Target, a DUF2591 domain-containing protein from Chromatiales (possibly one domain of it): MNELEGTELDEAVARVLGVEPGAAYSTDWTHGGPLIDRFAIHLSGPEARVHRNGGPNAGWGQSGAWTCTSWRLRKADGHRAMGWHQTSPLAAAMRLVAECALSANVI
Starting binder, an antibody Fv with heavy and light variable domains: VH: DVQLQESGPSLVKPSQTLSLTCSVTGDSVSKYGYSWIRKFPGNRLEYMGYVAFNGITQYNPSLKSRISITRDTSKNQYYLDLNSVTTEDTATYYCANDNFAYWGQGTLVTVSA VL: DIVLTQSPATLSVTPGNSVSLSCRASQSVRSYLHWYQQKSHESPRLLIKAASTRASGIPSRFSGSGSGTDFTLSINSVETEDFGMYFCQQDYTPPVTFGGGTKLEIK

The two are predicted to dock like this:
Amino acid sequence: MNELEGTELDEAVARVLGVEPGAAYSTDWTHGGPLIDRFAIHLSGPEARVHRNGGPNAGWGQSGAWTCTSWRLRKADGHRAMGWHQTSPLAAAMRLVAECALSANVI
Amino acid sequence: DVQLQESGPSLVKPSQTLSLTCSVTGDSVSKYGYSWIRKFPGNRLEYMGYVAFNGITQYNPSLKSRISITRDTSKNQYYLDLNSVTTEDTATYYCANDNFAYWGQGTLVTVSA
Amino acid sequence: DIVLTQSPATLSVTPGNSVSLSCRASQSVRSYLHWYQQKSHESPRLLIKAASTRASGIPSRFSGSGSGTDFTLSINSVETEDFGMYFCQQDYTPPVTFGGGTKLEIK
């Protein structure tokens, strides 16, 4: 899912939503933006400070990508998913949606 | 099976930094996200924050810049640092996984002069 | 922040009887409402997720219902091991919040 782009990503999003494919969720904010709001997706930019590894005194850096999470979305196994994309916050958010299952999202 | 266990000091002086460790067995901190939650005297629970498997954090706004959550995948541990503590930070501190299905046993930290 | 109000604060029951515990949200959390049990000197234990789904290993005497703002945890035929604290928790609107708890004690 976090490798998908363009039409393939948009079709994956449509499958998760249970709707006909065709909307450009990942490239058109008028389609993807309402999903960011609906799922309360939290976006974090490429300059966000992150800790990857090495305890509190090492391993700090910048994320280098748009990343996102949501408390309202879960993978089929019940764990939280993450979306990421090097340059596009909208694509990162749609990759998050594409990893999730709506039945698991009800819990 | 997944198990979590908190460790750290039981007594911290005001204005110091509270530092706790969560040790994880049966799962990997590089694979899933983990949270810190605390319970105050009087049974009030407060979600403190979450770190994702890639290092992105979300913190409760009530804790602002006082909180930091970090990890070490070679030790399969993640950590809480809470700066500038006061007696109001006296609580039992728990670590938990990303869906709150697994919790540690809790560790009481008292902030007192 | 969404406030979760639990009532009653304390509930006394004779083992074998059934009880209901209430959780009310200050605004809708849809079905993103979860129930936990915490016995003395133990950590919280997830009982019910998404208003009505029992977590793995939870006995069938526990059930949950409700949506929106009003939620109920029901315990049929209370057993002696059920005494302790019960908390509700929402993750619909960040930050995650918990209710103040209901203490279930022996009558």

Residues are numbered sequentially along each chain, not by an antibody scheme. The prefixes H: and L: mark the binder's heavy and light chains; residues called "target" belong to the other protein. Nothing described here was made or measured: structures and binding outcomes alike are computed.

The site combines strand residues, including target His42, Val50, His51, Trp60, Thr67 and Thr69, with loops carrying target Gly54, Gly55, Trp71, Arg72, Arg74, His79, Arg80 and Met82. It therefore offers aromatic surface, several positive charges and a few greasy patches. In the starting model, CDR-H2 lies over target Val50, Thr67 and Met82, while heavy-chain framework residues line the loop from target Asn53 to Pro56. H:Asp98 in CDR-H3 meets target His79 and Arg80. The light chain covers target Trp71, Arg72 and Arg74.

Each candidate below carries one new substitution on the best design so far, which at the outset is the starting binder.

## Candidate 1: L:D91W

Would the L:D91W variant, which puts a large aromatic side chain in place of an acidic one in CDR-L3, outcompete the best design so far for the target?

Result: No, plausibly L:D91W would lose, and by a wide margin. The starting binder stays in place. There, L:Asp91 forms a salt bridge with target Arg74 and touches target Trp71. The model of the variant gives no trustworthy placement, so its new contacts cannot be read. A likely reason for the loss is that tryptophan has no negative charge to offer target Arg74.

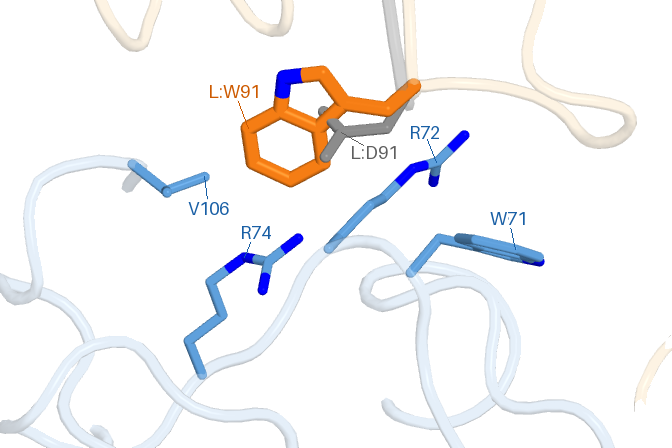
L:D91W with target Trp71, Arg72, Arg74 and Val106; the old side chain is gray, the new one orange and the target's residues blue. The close-ups each come from a single predicted structure, whose polar contacts are dashed; some don't hold up in repeat predictions, and the text doesn't count them.

## Candidate 2: L:Y32E

When you have a moment, I would like to know how the L:Y32E variant, with an acid replacing an aromatic in CDR-L1, compares with the best design so far in its affinity for the target.

Result: L:Y32E is predicted to fall far short, and the starting binder is kept. L:Tyr32 rests against target Arg72, and its side chain hydrogen-bonds to that residue's backbone. Glutamate might look attractive beside an arginine, yet the variant's binding pose is too uncertain to show any such pairing. Perhaps the loss of the aromatic ring costs more than the added charge can return.

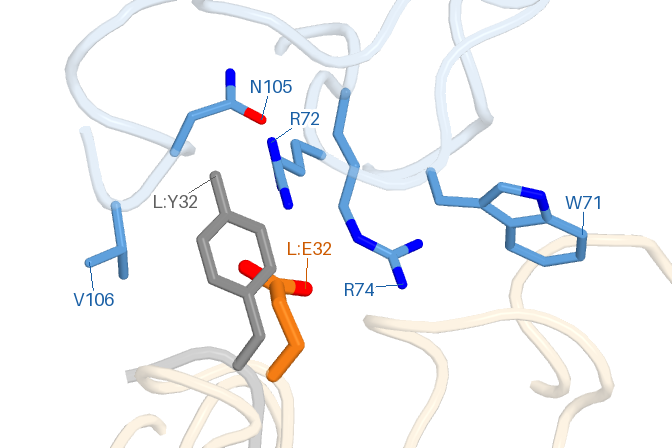
L:Y32E with target Trp71, Arg72, Arg74, Asn105 and Val106.

## Candidate 3: H:Y32I

Does H:Y32I, an aromatic-to-aliphatic substitution in CDR-H1, compromise binding relative to the best design so far?

Result: No, H:Y32I is predicted to be an improvement, and it becomes the best design so far. Both the old tyrosine and the new isoleucine pack against target His79, so the local contact hardly explains the gain. Elsewhere, the backbone of H:Gly55 now bonds to that of target His51, H:Thr57 reaches target Trp60, and the side chain of H:Arg71 bonds to the backbone of target His51. Against this, H:Phe53 leaves target Met82, H:Phe100 leaves target Trp71, and H:Asp98 drops its bond to the backbone of target Arg80. Possibly the smaller side chain lets the heavy chain settle differently.

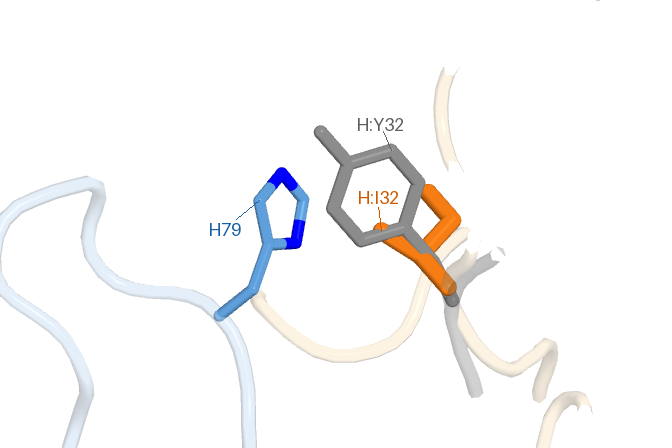
H:Y32I with target His79.

## Candidate 4: H:G33S

Would the H:G33S variant, which adds a small polar side chain in CDR-H1 next to H:Ile32, outcompete the best design so far for the target?

Result: Yes, plausibly H:G33S would, and it is carried forward together with H:Y32I. Neither the glycine nor the serine has a steady contact with the target, so any benefit must be indirect. H:Tyr50 gains a hydrogen bond to target Thr69 and packing on target Trp71, and the side chain of H:Asp98 bonds to the backbone of target Arg80. In exchange, H:Ala52 and H:Ile56 lose contact with target Met82. The contacts do not show how the serine brings this about.

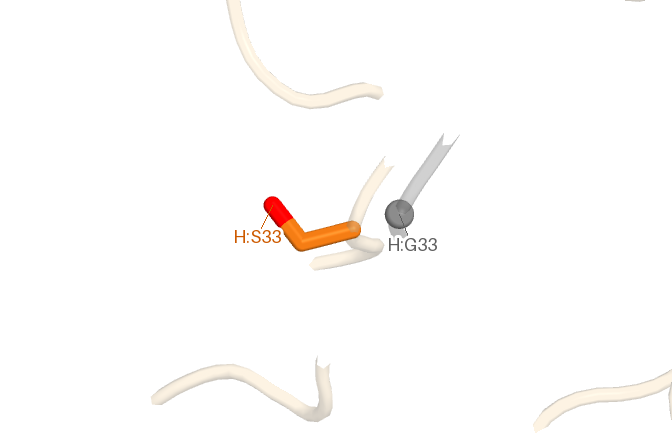
H:G33S, with no target residue close enough to be drawn.

## Candidate 5: H:G55P

When you have a moment, I would like to know how the H:G55P variant, with a rigid ring replacing the smallest residue in CDR-H2, compares with the best design so far in its affinity for the target.

Result: H:G55P is predicted to fall far short, so the pair H:Y32I and H:G33S stands. H:Gly55 pairs backbone to backbone with target His51. Proline loses that bond and packs on target Val50 instead, while H:Ile56 moves off target Val50 to target Thr67 and H:Thr57 leaves target Trp60. The probable trouble is proline's added bulk where only glycine fits closely.

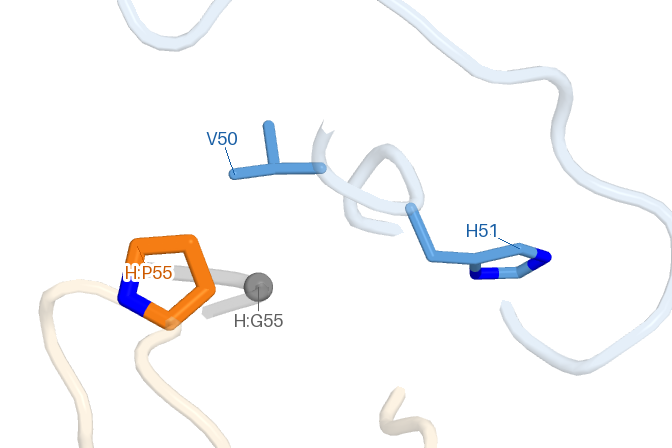
H:G55P with target Val50 and His51.

## Candidate 6: H:F100Y

Does H:F100Y, which adds a single hydroxyl group to an aromatic side chain in CDR-H3, compromise binding relative to the best design so far?

Result: Yes, H:F100Y is predicted to compromise it badly, and the best design so far is unchanged. H:Phe100 packs on target Trp71. The tyrosine gives that up for marginal contact with target Arg74 and Arg80. The H:Gly55 bond to target His51 also disappears, although H:Ala52 gains target Met82. It may be that the polar hydroxyl is unwelcome at a place where a purely greasy ring met tryptophan.

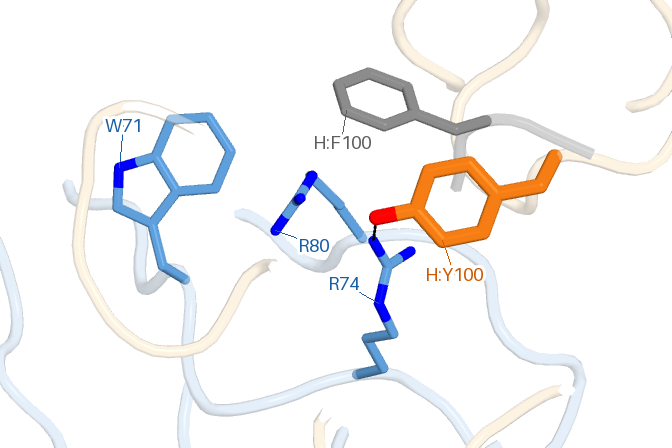
H:F100Y with target Trp71, Arg74 and Arg80.

## Candidate 7: H:Y50H

Would the H:Y50H variant, in which a smaller, more polar ring replaces tyrosine in CDR-H2, outcompete the best design so far for the target?

Result: No, plausibly H:Y50H would lose heavily, and it is not carried forward. Histidine still packs on target Trp71 but lacks the hydrogen bond that H:Tyr50 makes to target Thr69. H:Phe100 also loses its packing on target Trp71, and H:Arg71 its packing on target His51. The smaller ring may support this region less well, though these few losses do not fully account for so large a drop.

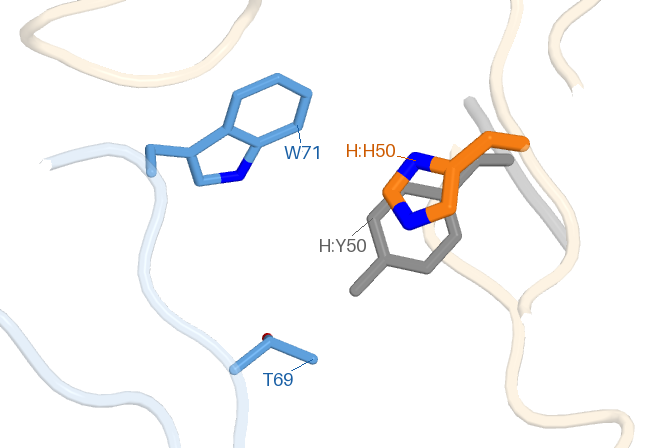
H:Y50H with target Thr69 and Trp71.

## Candidate 8: H:G55R

When you have a moment, I would like to know how the H:G55R variant, which places a long, positively charged side chain at the CDR-H2 glycine, compares with the best design so far in its affinity for the target.

Result: H:G55R is predicted to fall far short, and the best design so far holds. Arginine finds new partners: it packs on target Val50, and its side chain bonds to the backbone of target Ser63. But the backbone pairing with target His51 is gone, H:Ile56 is displaced from target Val50 toward target Thr67, Cys68 and Thr69, and H:Thr57 loses target Trp60. As with proline, bulk at this position is the likely problem.

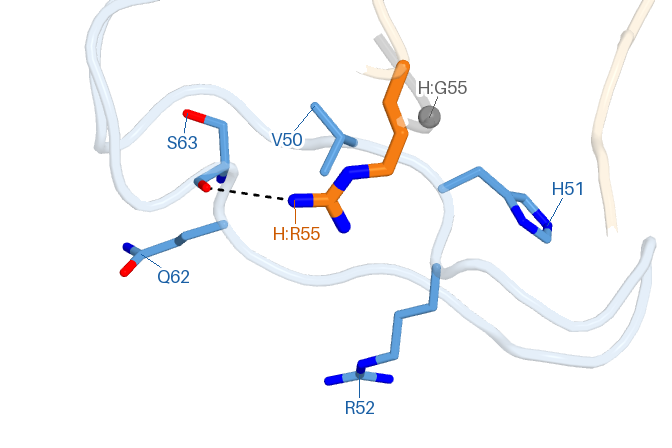
H:G55R with target Val50, His51, Arg52, Gln62 and Ser63.

## Candidate 9: L:Y92R

Does L:Y92R, which exchanges an aromatic for a positive charge in CDR-L3, compromise binding relative to the best design so far?

Result: Yes, L:Y92R is predicted to compromise it severely, and the substitution is dropped. L:Tyr92 packs on target Arg72 and hydrogen-bonds to it through its own backbone. The arginine instead forms a salt bridge with target Asp37, and L:Tyr32 loses its bond to the backbone of target Arg72. One new ion pair apparently does not repay the loss of an aromatic ring from target Arg72.

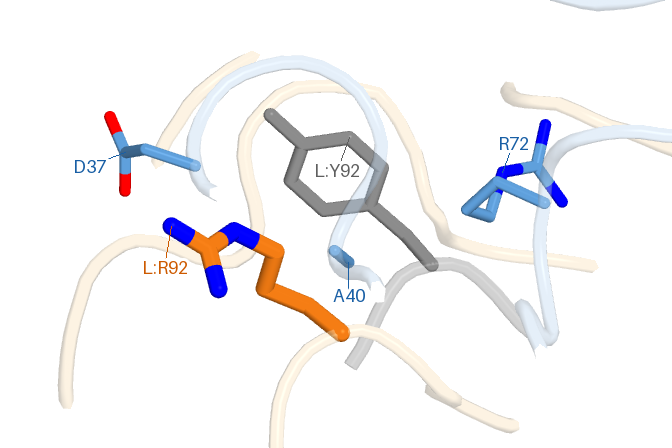
L:Y92R with target Asp37, Ala40 and Arg72.

## Candidate 10: H:V29L

Would the H:V29L variant, one carbon larger in CDR-H1, outcompete the best design so far for the target?

Result: No, plausibly H:V29L would lose, by a plain margin rather than a drastic one. The valine is retained. H:Val29 packs on target His79, whereas leucine keeps no steady contact there. H:Gly55 loses its backbone bond to target His51, and H:Thr57 and H:Thr70 leave target Trp60. Both side chains are greasy, so the difference probably comes down to size and shape.

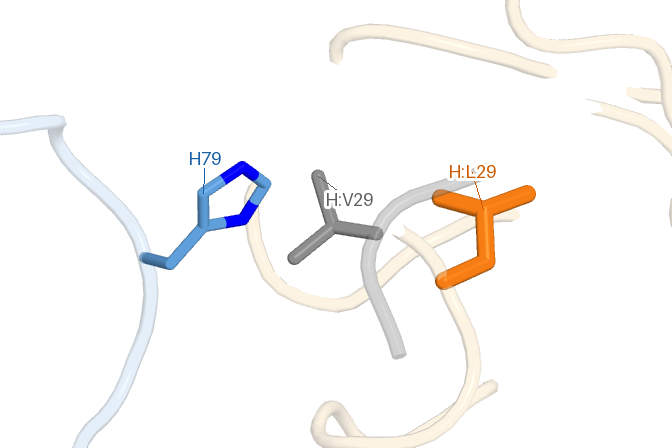
H:V29L with target His79.

## Candidate 11: H:D98E

When you have a moment, I would like to know how the H:D98E variant, with the same charge on a longer side chain in CDR-H3, compares with the best design so far in its affinity for the target.

Result: H:D98E is predicted to fall far short, and aspartate is kept. The side chain of H:Asp98 bonds to target His79 and to the backbone of target Arg80, and it packs on both residues. With glutamate, the modelling settles on no reliable arrangement, so the fate of those bonds is unknown. Since the charge is unchanged, the extra length is the likeliest culprit.

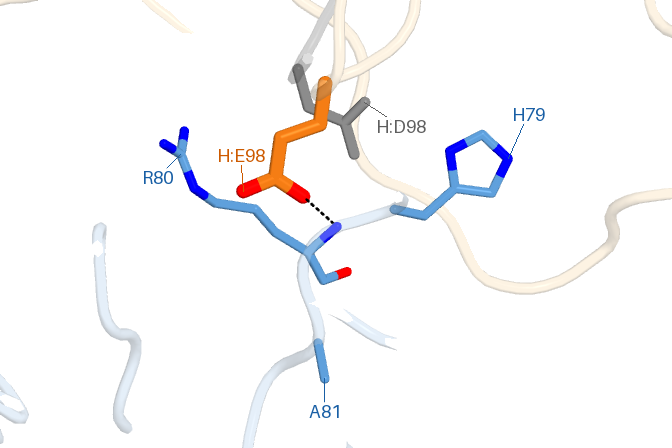
H:D98E with target His79, Arg80 and Ala81.

## Candidate 12: H:I32Y

Does H:I32Y, which restores the original CDR-H1 tyrosine while H:Ser33 stays, compromise binding relative to the best design so far?

Result: Yes, H:I32Y is predicted to compromise it greatly, and isoleucine stays. Again both side chains pack on target His79. The changes lie elsewhere: H:Arg71 exchanges its contacts with target His51 for ones with target Arg52, and H:Thr57 leaves target Trp60. This agrees with candidate 3 in favoring the smaller, aliphatic side chain, although the contact at target His79 does not reveal why.

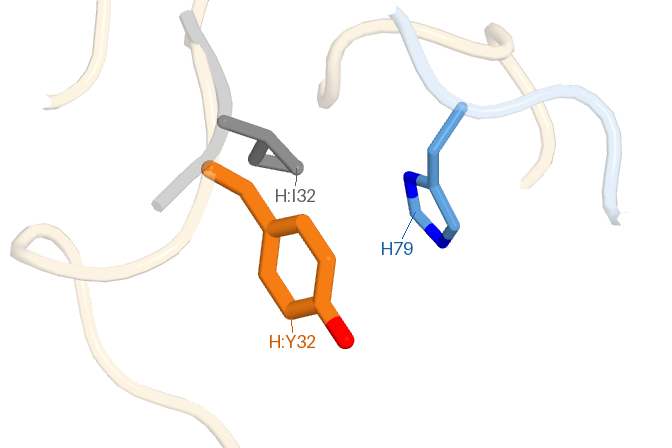
H:I32Y with target His79.

## Candidate 13: H:I56R

Would the H:I56R variant, which replaces a greasy side chain in CDR-H2 with a charged one, outcompete the best design so far for the target?

Result: No, plausibly H:I56R would lose by a wide margin, and it goes no further. H:Ile56 packs on target Val50. Arginine keeps that contact and adds hydrogen bonds to target His42 and Ser44, yet the prediction is much poorer. H:Arg71 does lose its packing on target His51. A positive charge may be costly to settle here, with no acidic partner among its contacts.

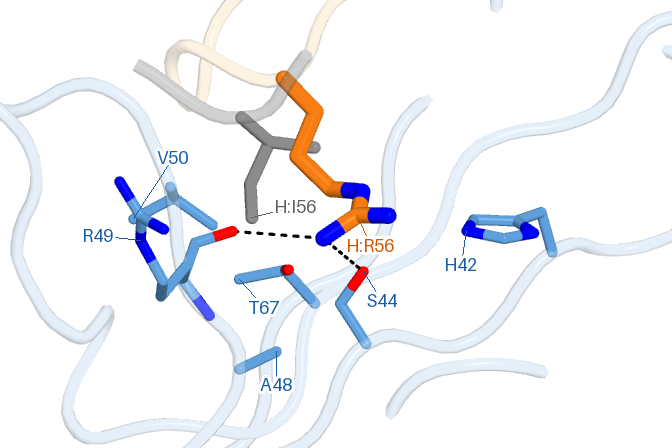
H:I56R with target His42, Ser44, Ala48, Arg49, Val50 and Thr67.

## Candidate 14: L:Y92D

When you have a moment, I would like to know how the L:Y92D variant, now with a negative charge at the CDR-L3 tyrosine, compares with the best design so far in its affinity for the target.

Result: L:Y92D is predicted to fall far short, leaving L:Tyr92 in place. The whole binder shifts on the target. Aspartate has only a marginal contact with target Trp71 and none listed with target Arg72, despite the opposite charges. H:Tyr47 leaves target Trp71, H:Tyr50 loses its bond to target Thr69, and H:Asp98 its bond to the backbone of target Arg80. With arginine also disfavored here, the missing aromatic ring is the simplest common explanation.

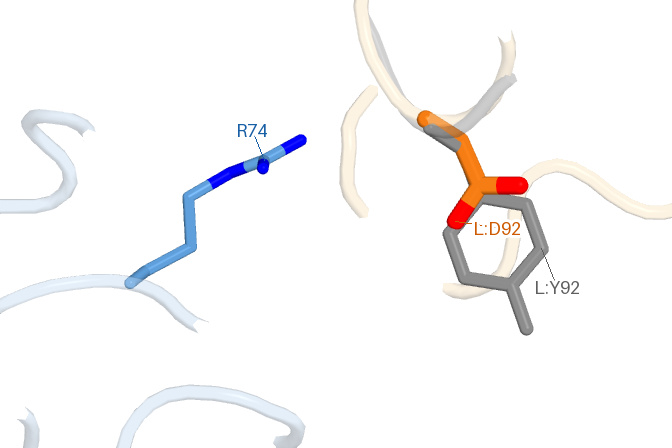
L:Y92D near target Arg74, with the old binder laid onto the new pose.

## Candidate 15: H:N99Q

Does H:N99Q, which lengthens an amide side chain by one carbon in CDR-H3, compromise binding relative to the best design so far?

Result: Yes, H:N99Q is predicted to compromise it badly, and asparagine remains. H:Asn99 has only slight contact with target Arg74, Gly78 and His79. Glutamine appears to do more, packing on target Gly78 and His79 while its side chain bonds to the backbone of target Asp77. The contacts therefore do not explain the loss; the added length may simply crowd a tight spot.

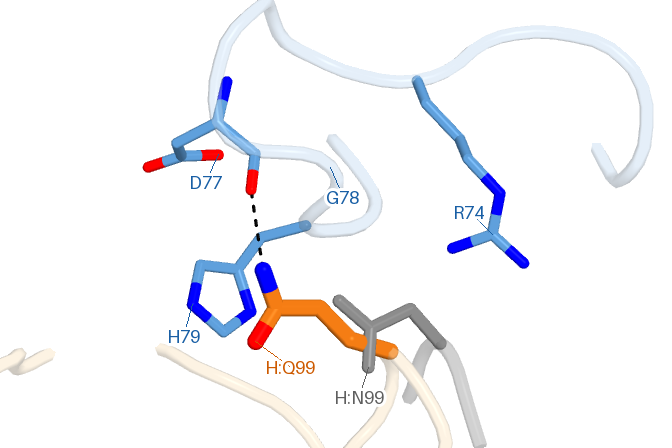
H:N99Q with target Arg74, Asp77, Gly78 and His79.

## Candidate 16: H:F53Y

Would the H:F53Y variant, which gives a CDR-H2 aromatic a hydroxyl group, outcompete the best design so far for the target?

Result: No, plausibly H:F53Y would lose by a large margin, and phenylalanine stays. Both rings pack on target Met82. The only other listed change is H:Ile56 moving from target Val50 to target Thr67, which seems small beside the predicted drop. A polar hydroxyl close to greasy methionine is a possible reason, but the contacts do not settle it.

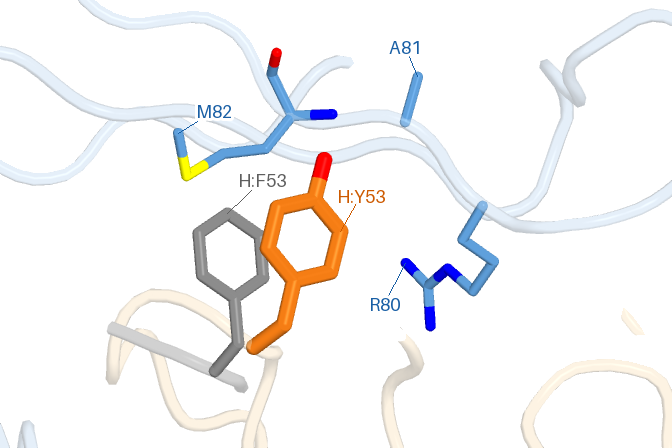
H:F53Y with target Arg80, Ala81 and Met82.

## Candidate 17: H:I56Y

When you have a moment, I would like to know how the H:I56Y variant, with a large, uncharged aromatic in CDR-H2, compares with the best design so far in its affinity for the target.

Result: H:I56Y is predicted to match it closely, but without a gain it is not carried forward. Tyrosine exchanges isoleucine's packing on target Val50 for a hydrogen bond to target His42 and packing on target Ser44, Thr67, Thr69 and Met82. Meanwhile H:Tyr50 loses its bond to target Thr69. The gains and losses may roughly cancel. Unlike arginine, tyrosine brings no charge.

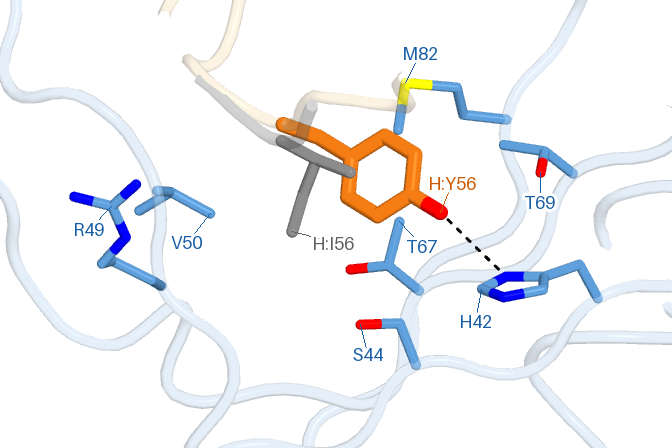
H:I56Y with target His42, Ser44, Arg49, Val50, Thr67, Thr69 and Met82.

## Candidate 18: L:D91K

Does L:D91K, a reversal of charge in CDR-L3, compromise binding relative to the best design so far?

Result: Yes, L:D91K is predicted to compromise it severely, and aspartate is retained. L:Asp91 holds its salt bridge to target Arg74 and packs on target Trp71. No dependable pose emerges for the lysine variant. Lysine cannot form that salt bridge, and its positive charge would probably be repelled by target Arg74. Tryptophan and lysine thus fail alike in prediction, and both lack the acid.

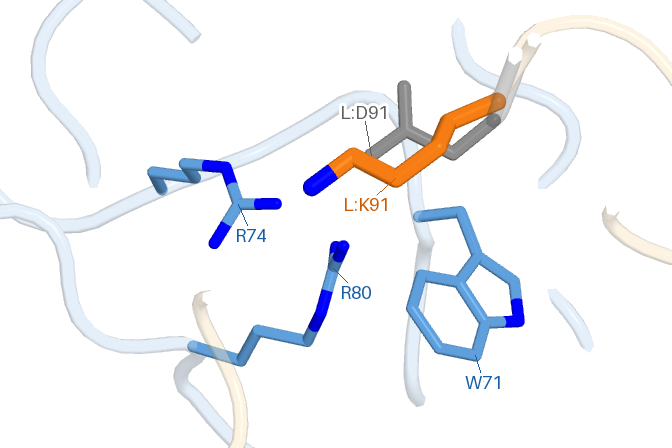
L:D91K with target Trp71, Arg74 and Arg80, the variant laid onto the earlier design's pose.

## What this target wants from a binder

The overall best design carries H:Y32I and H:G33S, and is predicted to bind far better than the starting binder: VH: DVQLQESGPSLVKPSQTLSLTCSVTGDSVSKISYSWIRKFPGNRLEYMGYVAFNGITQYNPSLKSRISITRDTSKNQYYLDLNSVTTEDTATYYCANDNFAYWGQGTLVTVSA VL: DIVLTQSPATLSVTPGNSVSLSCRASQSVRSYLHWYQQKSHESPRLLIKAASTRASGIPSRFSGSGSGTDFTLSINSVETEDFGMYFCQQDYTPPVTFGGGTKLEIK

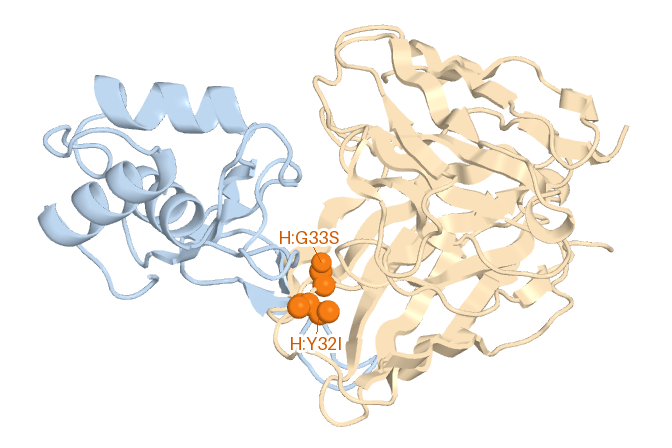
The whole final complex, with the target pale blue, the binder pale orange and the side chains that differ from the start shown as orange spheres.

The predictions favor a light chain that brings an acid to target Arg74 and aromatic rings to target Arg72. L:Asp91 supplies the acid, and neither tryptophan nor lysine replaces it. L:Tyr32 and L:Tyr92 supply the rings. Glutamate at the first, and either charge at the second, is predicted to be far worse, so an arginine on the target is not by itself a reason to add an acid.

In CDR-H3, they favor short side chains at H:Asp98 and H:Asn99, where one extra carbon is heavily penalized, and a plain phenylalanine at H:100 against target Trp71. H:Phe53, near target Met82, likewise does better without a hydroxyl. H:Tyr50 is preferred to histidine, but its bond to target Thr69 is not clearly essential, since H:I56Y loses it at no predicted cost.

H:Gly55 should stay small: proline and arginine both forfeit its backbone bond to target His51. H:56 accepts isoleucine or tyrosine, but not arginine. In CDR-H1, valine is favored over leucine at H:29, and isoleucine over tyrosine at H:32, a preference seen in both directions. Serine at H:33 helps in the one setting tried, alongside H:Ile32, through no direct contact.

Above all, new contacts are no guarantee. H:I56R, H:N99Q and L:Y92R each gain some and are still predicted to bind far worse. What to avoid, then, is extra length, bulk or charge in places that already fit closely.